# Antibody Fv mutants against a protein-tyrosine-phosphatase

Target, a protein-tyrosine-phosphatase from Alphaproteobacteria: MPDDILVVCIANTCRSPMMDLLLQKALPQKNITSAGINANIDQPMNEYSAKLTAKLGIDCTGHKARQLTLQICQANQLIMVMEKCHIKDILSIDPTAKDKLVLVGKWQGDIEIMDPYGQNFEIYEKTFQLIKKAAFNWIKKLAIKS

Starting Fv, numbered sequentially along each chain: VH: QVQLQESGAEVMKPGASVKISCKATGYDITKYYMEWMKQRPGGGLEYIGEIYLLLEEEYYNEKFKGKATFTADTSSNTAYMQLSSLTSEDSAVYYCARFRGGPDYWGQGTTLTVSS VL: DIELTQSPATLSVTPGDSVSLSCRASQSVENFFHWYQQKSHEPPRLLIKYVSTRVSGIPSRFSGSGSGTDFTLSINSVETEDFGMYFCGQSYDEVLTFGGGTKLEIK

Computed backbone of the complex, before any changes:
Amino acid sequence: MPDDILVVCIANTCRSPMMDLLLQKALPQKNITSAGINANIDQPMNEYSAKLTAKLGIDCTGHKARQLTLQICQANQLIMVMEKCHIKDILSIDPTAKDKLVLVGKWQGDIEIMDPYGQNFEIYEKTFQLIKKAAFNWIKKLAIKS
Amino acid sequence: QVQLQESGAEVMKPGASVKISCKATGYDITKYYMEWMKQRPGGGLEYIGEIYLLLEEEYYNEKFKGKATFTADTSSNTAYMQLSSLTSEDSAVYYCARFRGGPDYWGQGTTLTVSS
Amino acid sequence: DIELTQSPATLSVTPGDSVSLSCRASQSVENFFHWYQQKSHEPPRLLIKYVSTRVSGIPSRFSGSGSGTDFTLSINSVETEDFGMYFCGQSYDEVLTFGGGTKLEIK
Repeated sequence: MPDDILVVCIANTCRSPMMDLLLQKALPQKNITSAGINANIDQPMNEYSAKLTAKLGIDCTGHKARQLTLQICQANQLIMVMEKCHIKDILSIDPTAKDKLVLVGKWQGDIEIMDPYGQNFEIYEKTFQLIKKAAFNWIKKLAIKS
Repeated sequence: QVQLQESGAEVMKPGASVKISCKATGYDITKYYMEWMKQRPGGGLEYIGEIYLLLEEEYYNEKFKGKATFTADTSSNTAYMQLSSLTSEDSAVYYCARFRGGPDYWGQGTTLTVSS
Repeated sequence: DIELTQSPATLSVTPGDSVSLSCRASQSVENFFHWYQQKSHEPPRLLIKYVSTRVSGIPSRFSGSGSGTDFTLSINSVETEDFGMYFCGQSYDEVLTFGGGTKLEIK
């Protein structure tokens, strides 16, 4: 099972930090990080995303958005994406990453987790519930060497 | 040593509810999924669902939604399953199990008999 | 739900015989597949996880193989303590499912 896991969304402020931090909480022995395909570099976690994640006792203040690079792709054994179209974007950065790309929503029937950016808090809540469910399923698959 | 101790056998009437406990020793129930299984006479195992306290999340097999409810008391390191609106179809042995790459440690089982 | 079909339903053998138990999944479960032993009046015991990994304390006469949809549990030189029920189980899907069981009994 992979020890180096990357979660990717577009900006690395709304979706991927939520999944990243949930997985870190559950799997402290693994190296779990996040990045953005077109990141708002150095920005903190979105305020709604942070508010929701903090309800689980998670400190969100350390997150700084970062740009996905070839080196980041190569450092990770598993790369989780929010939407199927993100696969093509990542392969344009690292053409060799095909076999380590997977949907965050794989275990829920390959669902896509849409971008809540610019939407109200209720939409962020729905997004967070989908991400929590995804984390719930992924932790079971990843918790082999704990 | 990891051990799961379930509550004792129950004899119940149709329409009643029952709450089965599963006390863990040797590990912290907040760190692993706790699963629940049903085994009818004749040996078949059926997955009811699970709770993961770290994320405050539960999952129920569709067949058991409205029938089973999971709770826990972290101070006593004990998980619970309540079965409601009992019928003779609920007569079975019920197991709790810790999930770690599969159900690895199982409780001794709680025999439930529902009869009038 | 992913259906697991075990065969044979009953396997009658003499201690010292070697046997194989089969389990077939209705769709691929990758390697999220496990074998359990259950003796009379006891809970199931995990024998082999992830197709082929023996759990600590399980004798080396037990081995697992297969992939995807077809899986086998092998017991080399059956001992008297091995008689009982054997179940396969998958943890690939959100709904865990189990096979109907193979009863290993003395001939």

All structures and binding effects here are predicted by computation and should not be taken as experimental results.

## 1. VH Leu54 to Glu, VH Glu56 to Ile

This pair of CDR-H2 mutations is predicted to be severely damaging. In the starting design, which is the current lead, VH Leu54 rests against the target's helical Lys25 and Ala26, and VH Glu56 against target Leu56. The mutant has no reliable bound model. A carboxylate may be a poor substitute for leucine even beside a lysine, although the two mutations cannot be judged separately.

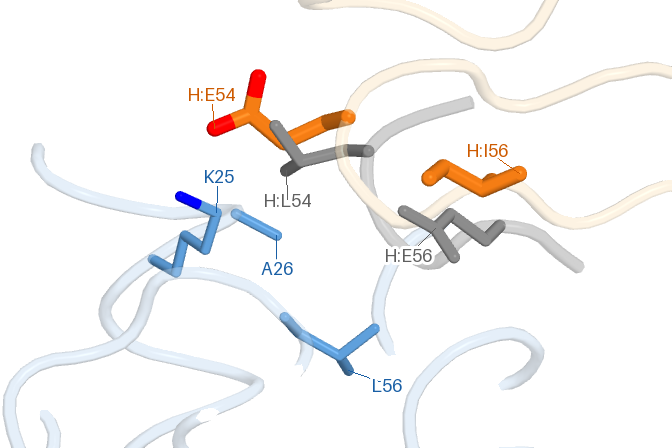
VH Leu54 to Glu and Glu56 to Ile near target Lys25, Ala26 and Leu56, with old side chains gray, new ones orange and target residues blue. Dashes in these pictures mark polar contacts in a single prediction; some don't hold up in repeat predictions, and the text doesn't count them.

## 2. VH Glu58 to Thr

The predicted effect is essentially neutral. VH Glu58 only grazes target Phe136, and threonine makes no lasting contact, so this CDR-H2 side chain seems to contribute little. The mutation is not kept.

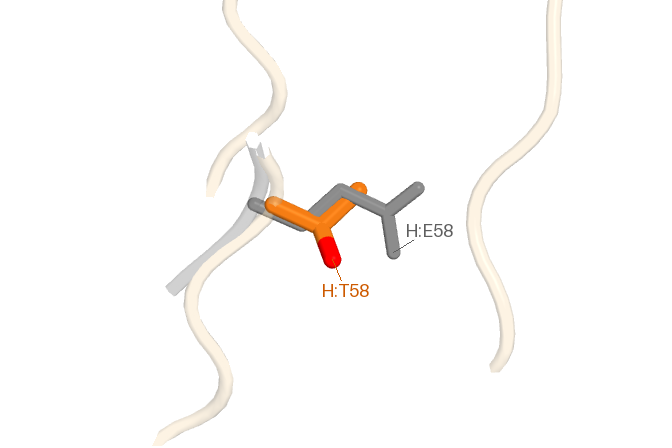
VH Glu58 to Thr, with no target residue near enough to draw.

## 3. VL Phe32 to Trp, VL Tyr92 to Ile

The mutant comes out behind in the prediction. In CDR-L1, tryptophan retains the phenylalanine's contact with target Lys141 but trades Met1 for Ile144. In CDR-L3, isoleucine preserves the backbone hydrogen bond to Lys141 while giving up the tyrosine's packing against target Trp107.

The VH Glu35 salt bridge to target Lys140 and the VH Leu55 contact with target Phe136 also disappear, suggesting that changes in VL can unsettle VH. The current lead stands.

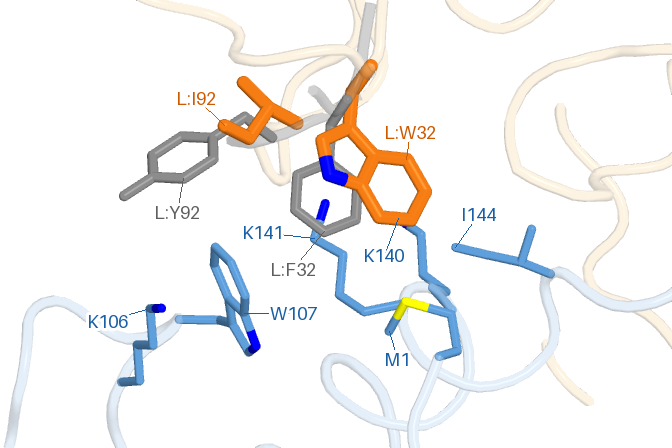
VL Phe32 to Trp and Tyr92 to Ile, with target Met1, Trp107, Lys141 and Ile144.

## 4. VH Leu54 to Asp, VH Leu55 to Val

Together these are computed to be highly unfavorable. VH Leu55 ordinarily lies on a hydrophobic patch of target helix formed by Ala135, Phe136 and Ile139. Valine has less reach, and aspartate puts a charge where VH Leu54 meets target Lys25 and Ala26. Either could explain why no dependable complex emerges, and both are dropped.

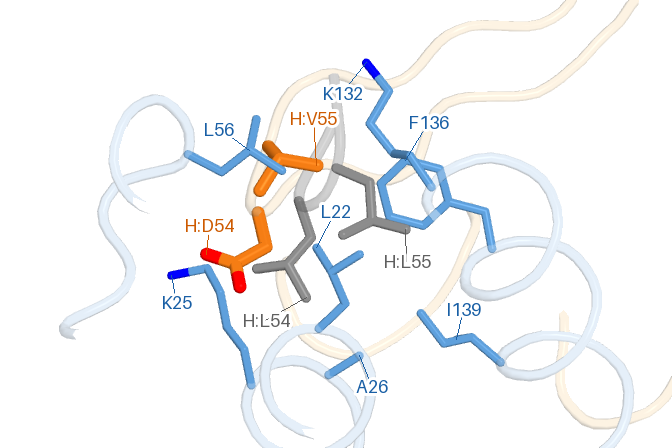
VH Leu54 to Asp and Leu55 to Val, with target Lys25, Ala26, Phe136 and Ile139.

## 5. VH Leu54 to Asn

The predicted effect is strongly negative. Asparagine still touches target Lys25 and adds a hydrogen bond to its backbone, but loses Ala26. Neighboring VH Leu55 comes away from target Ala135 and Phe136, and the bridge from VH Glu35 to target Lys140 breaks.

This single mutation isolates VH position 54. Alongside the glutamate and aspartate mutants, it suggests that nonpolar packing here helps seat the loop, and that a new hydrogen bond is poor compensation. Leucine stays.

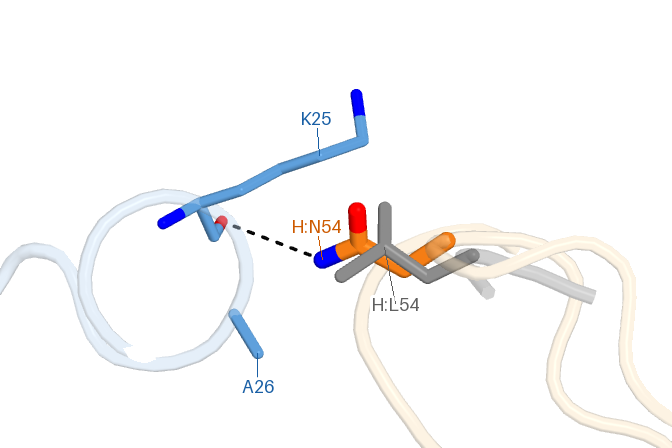
VH Leu54 to Asn beside target Lys25 and Ala26.

## 6. VH Tyr52 to Arg, VH Glu57 to Ala, VH Phe99 to Val, VL Phe32 to Leu

This mutant falls far behind the current lead in the prediction and is discarded. In the lead, VH Tyr52 covers target Phe136 and Ile139, VH Glu57 pairs with target Lys132, and VH Phe99 and VL Phe32 lean on target Lys140 and Lys141, respectively. The mutant cannot be placed with confidence. Removing aromatic surface while adding net positive charge probably suits this lysine-rich helix badly, but no single mutation can be blamed.

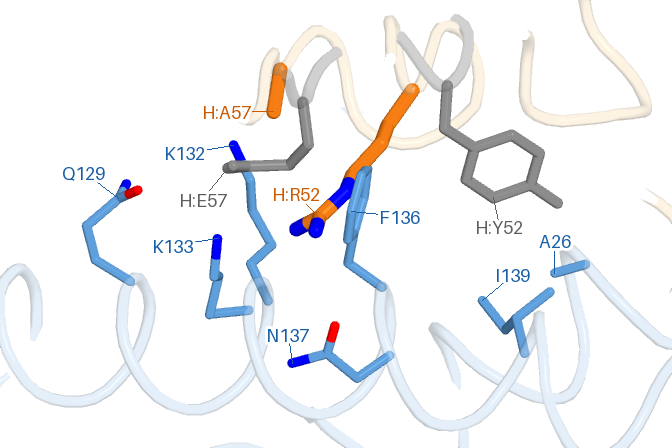
VH Glu57 to Ala and Tyr52 to Arg, overlaid on the current lead's pose, with target Lys132, Phe136 and Ile139.

## 7. VH Tyr52 to Leu, VH Leu53 to Asn, VH Glu58 to Thr, VH Arg100 to Asn

The combination is computed to be unfavorable. VH Leu52 holds target Phe136 but loses the tyrosine's contact with Ile139, and VL Glu94 stops packing against target Asn137. VH position 53 makes no persistent contact before or after, and position 58 still just brushes Phe136.

In CDR-H3, VH Asn100 touches target Lys145 and hydrogen-bonds to its backbone, where arginine had no stable partner. The set is rejected, though its members need not all be harmful.

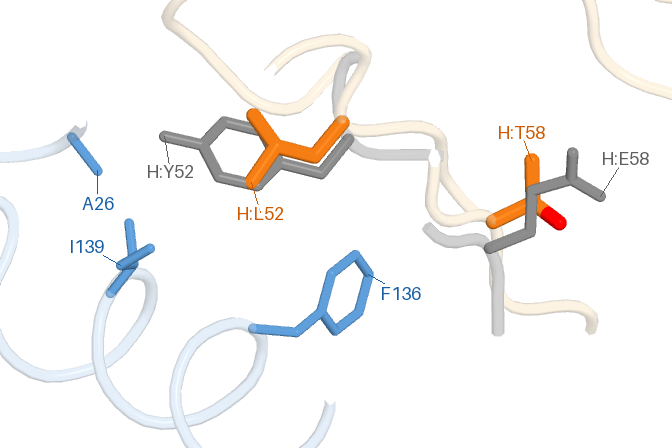
VH Tyr52 to Leu and Glu58 to Thr, with target Ala26, Phe136 and Ile139.

## 8. VH Leu55 to Val, VL Glu30 to Asp, VL Tyr50 to Phe, VL Tyr92 to Asn

These mutations are predicted to be very damaging as a group. VH Val55 reaches target Phe136 but no longer Ala135 or Ile139. VL Asp30 loses the glutamate's salt bridge to target Lys106, and VL Asn92 leaves target Trp107 while keeping its backbone bond to Lys141. VL Phe50 meets target Ile144 as tyrosine did.

Elsewhere, VH Tyr33 gains a hydrogen bond to the target's Lys140 backbone, but VL Phe32 separates from Lys141 and VL Glu94 from Asn137. Shorter side chains appear to cost contacts even when their chemistry is similar. None is retained.

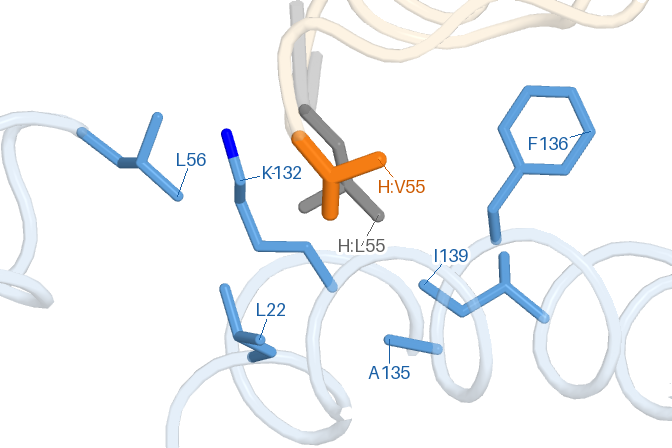
VH Leu55 to Val, with target Ala135, Phe136 and Ile139.

## 9. VH Tyr33 to Trp, VH Tyr52 to Arg, VH Leu55 to Gly, VH Glu56 to Gln

The predicted effect is sharply negative. In the current lead, VH Tyr33 of CDR-H1 hydrogen-bonds to the target's Phe136 backbone and packs against Phe136, Ile139 and Lys140. Tryptophan lacks its hydroxyl, while arginine and glycine strip hydrophobic cover from the same patch. Glutamine removes a charge beside target Leu56. No trustworthy pose remains to distinguish these effects, and the lead is unchanged.

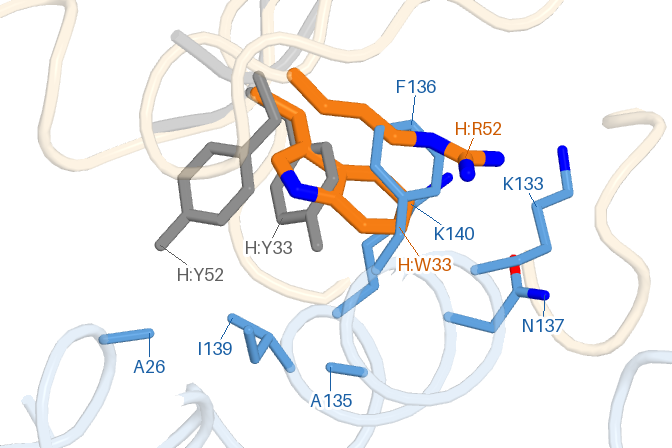
VH Tyr33 to Trp and Tyr52 to Arg, overlaid on the current lead's pose, with target Phe136, Ile139 and Lys140.

## 10. VH Tyr33 to Phe, VH Tyr52 to Gly, VL Glu30 to Ser, VL Phe32 to Gly

The mutant comes out far behind in the prediction and is set aside. Phenylalanine removes the VH Tyr33 hydroxyl, and serine removes the charge that paired with target Lys106. The glycines delete rings that covered target Phe136 and Ile139 on the VH side and Met1 and Lys141 on the VL side. These combined losses plausibly explain the absence of a well-defined complex.

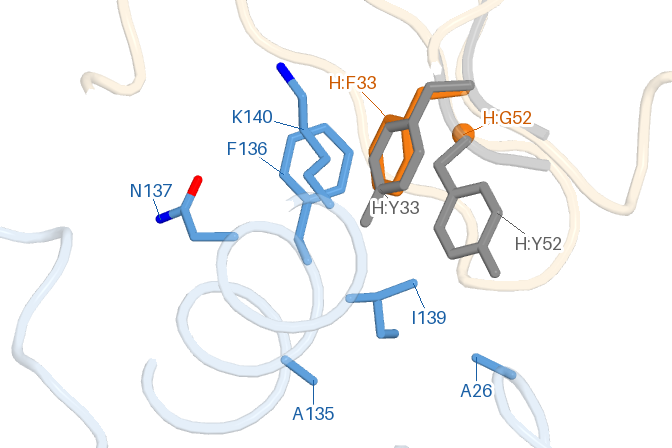
VH Tyr33 to Phe and Tyr52 to Gly, overlaid on the current lead's pose, with target Phe136, Ile139 and Lys140.

## 11. VH Gly102 to Ala, VL Val51 to Ile

This pair is predicted to be advantageous, and the mutant becomes the current lead. Neither position, in CDR-H3 and CDR-L2 respectively, touches the target consistently before or after, so contacts do not explain the gain. A stiffer loop or better internal packing is possible but untested.

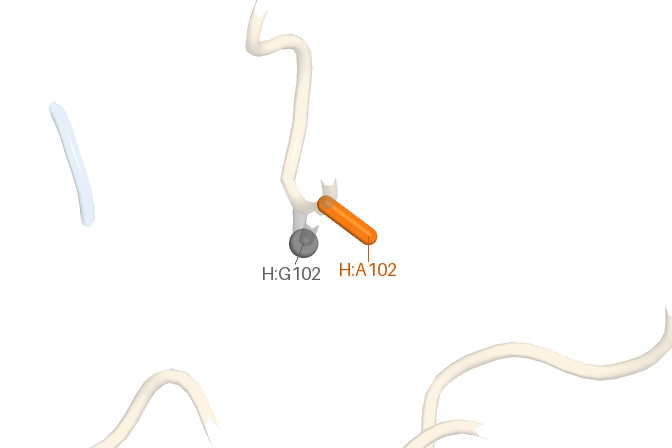
VH Gly102 to Ala, with no target residue close enough to show.

## 12. VH Arg100 to Asn

On its own, this mutation is computed to be favorable and is carried forward. Arginine has no regular partner on the target, whereas asparagine packs against Ile144 in the C-terminal loop and hydrogen-bonds to its backbone. VH Tyr32 also gains contact with Ile144, while VL Tyr50 shifts from there to target Met1.

A short amide seems well suited to this exposed backbone, and shedding a positive charge near so many target lysines may help. Mutant 7 contained the same mutation, so its companions probably masked the benefit, though the background also differed.

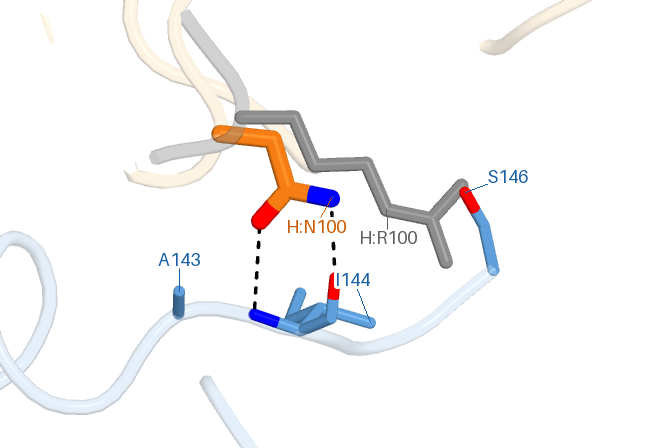
VH Arg100 to Asn, with target Ala143, Ile144 and Ser146.

## 13. VH Tyr32 to Asn, VL Glu94 to Arg

These mutations are predicted to be tolerated, with no clear gain. VH Asn32 loses the tyrosine's contact with target Ile144, and VH Asn100 stops packing there too. VL Arg94 gives up the salt bridge to target Lys133 but still hydrogen-bonds to Asn137. It also packs on target Phe136 and bonds to its backbone, at the price of approaching the like-charged Lys140.

VH Glu57 picks up Lys133 instead. Gains and losses appear to cancel, and the current lead is kept.

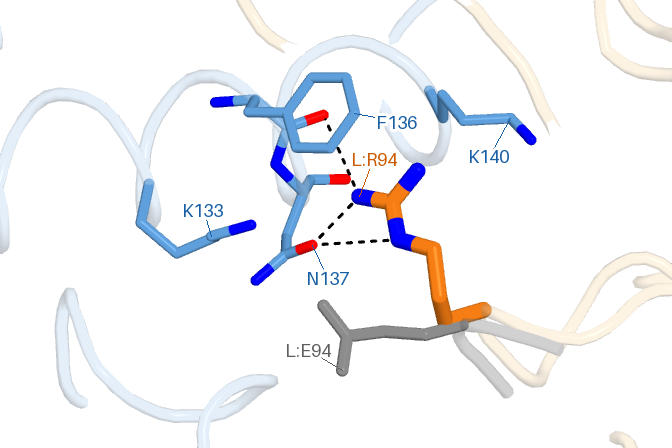
VL Glu94 to Arg, with target Lys133, Phe136, Asn137 and Lys140.

## 14. VH Lys31 to Ser, VH Tyr52 to Leu, VH Leu54 to Ile, VL Asn31 to Lys

The predicted effect is positive, and all four are adopted. VH Leu52 keeps both target Phe136 and Ile139, and VH Ile54 keeps target Lys25 and Ala26. VH Ser31, like the lysine before it, only skims target Ile144. VL Lys31 reaches target Met1, which asparagine did not. Relative to the current lead, VH Tyr33 adds a hydrogen bond to the target's Lys140 backbone and VH Leu55 gains packing on Ile139.

No mutation can claim the credit alone, but VH positions 52 and 54 evidently accept these nonpolar replacements.

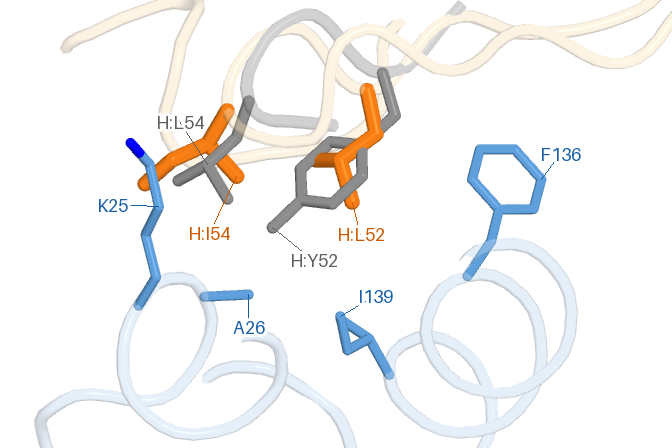
VH Tyr52 to Leu and Leu54 to Ile, with target Lys25, Ala26, Phe136 and Ile139.

## The final design and what the target wants

Mutant 14, which includes the mutations of mutants 11 and 12, is the best overall. It comes out far ahead of the starting Fv in the prediction, with a confidently modelled interface.

Final Fv: VH: QVQLQESGAEVMKPGASVKISCKATGYDITSYYMEWMKQRPGGGLEYIGEILLILEEEYYNEKFKGKATFTADTSSNTAYMQLSSLTSEDSAVYYCARFNGAPDYWGQGTTLTVSS VL: DIELTQSPATLSVTPGDSVSLSCRASQSVEKFFHWYQQKSHEPPRLLIKYISTRVSGIPSRFSGSGSGTDFTLSINSVETEDFGMYFCGQSYDEVLTFGGGTKLEIK

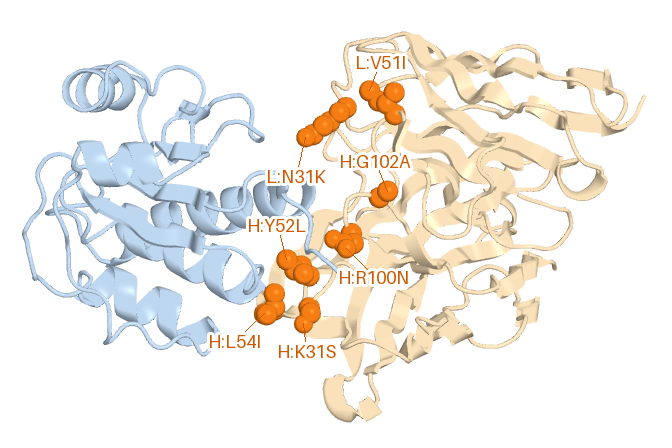
The final complex, with the target pale blue, the Fv pale orange and side chains that differ from the start as orange spheres.

The predictions favor hydrophobic cover for the target's Ala135, Phe136 and Ile139, supplied by VH Tyr33, Leu52, Leu55 and Tyr59, with the tyrosine at 33 also bonding to target backbone. Beside target Lys25 and Ala26, they favor leucine or isoleucine at VH 54. At the target's C-terminal loop, they prefer asparagine to arginine at VH 100.

Around this core, the best model meets target lysines with acids and rings. VH Glu35 and Glu50 pair with Lys140, VH Glu57 with Lys132, and VL Glu94 with Lys133, although that last pairing appears replaceable. VH Phe99 and VL Phe32 lie against Lys140 and Lys141, and VL Tyr92 packs on target Trp107. Most of these positions were changed only in combination or not at all, so their individual weight is uncertain.

The clearest thing to avoid is a polar side chain at VH 54. On evidence from combined mutations, the predictions also disfavor arginine or glycine at VH 52, shortening VH Leu55, and replacing VH Tyr33, VL Phe32 or VL Tyr92.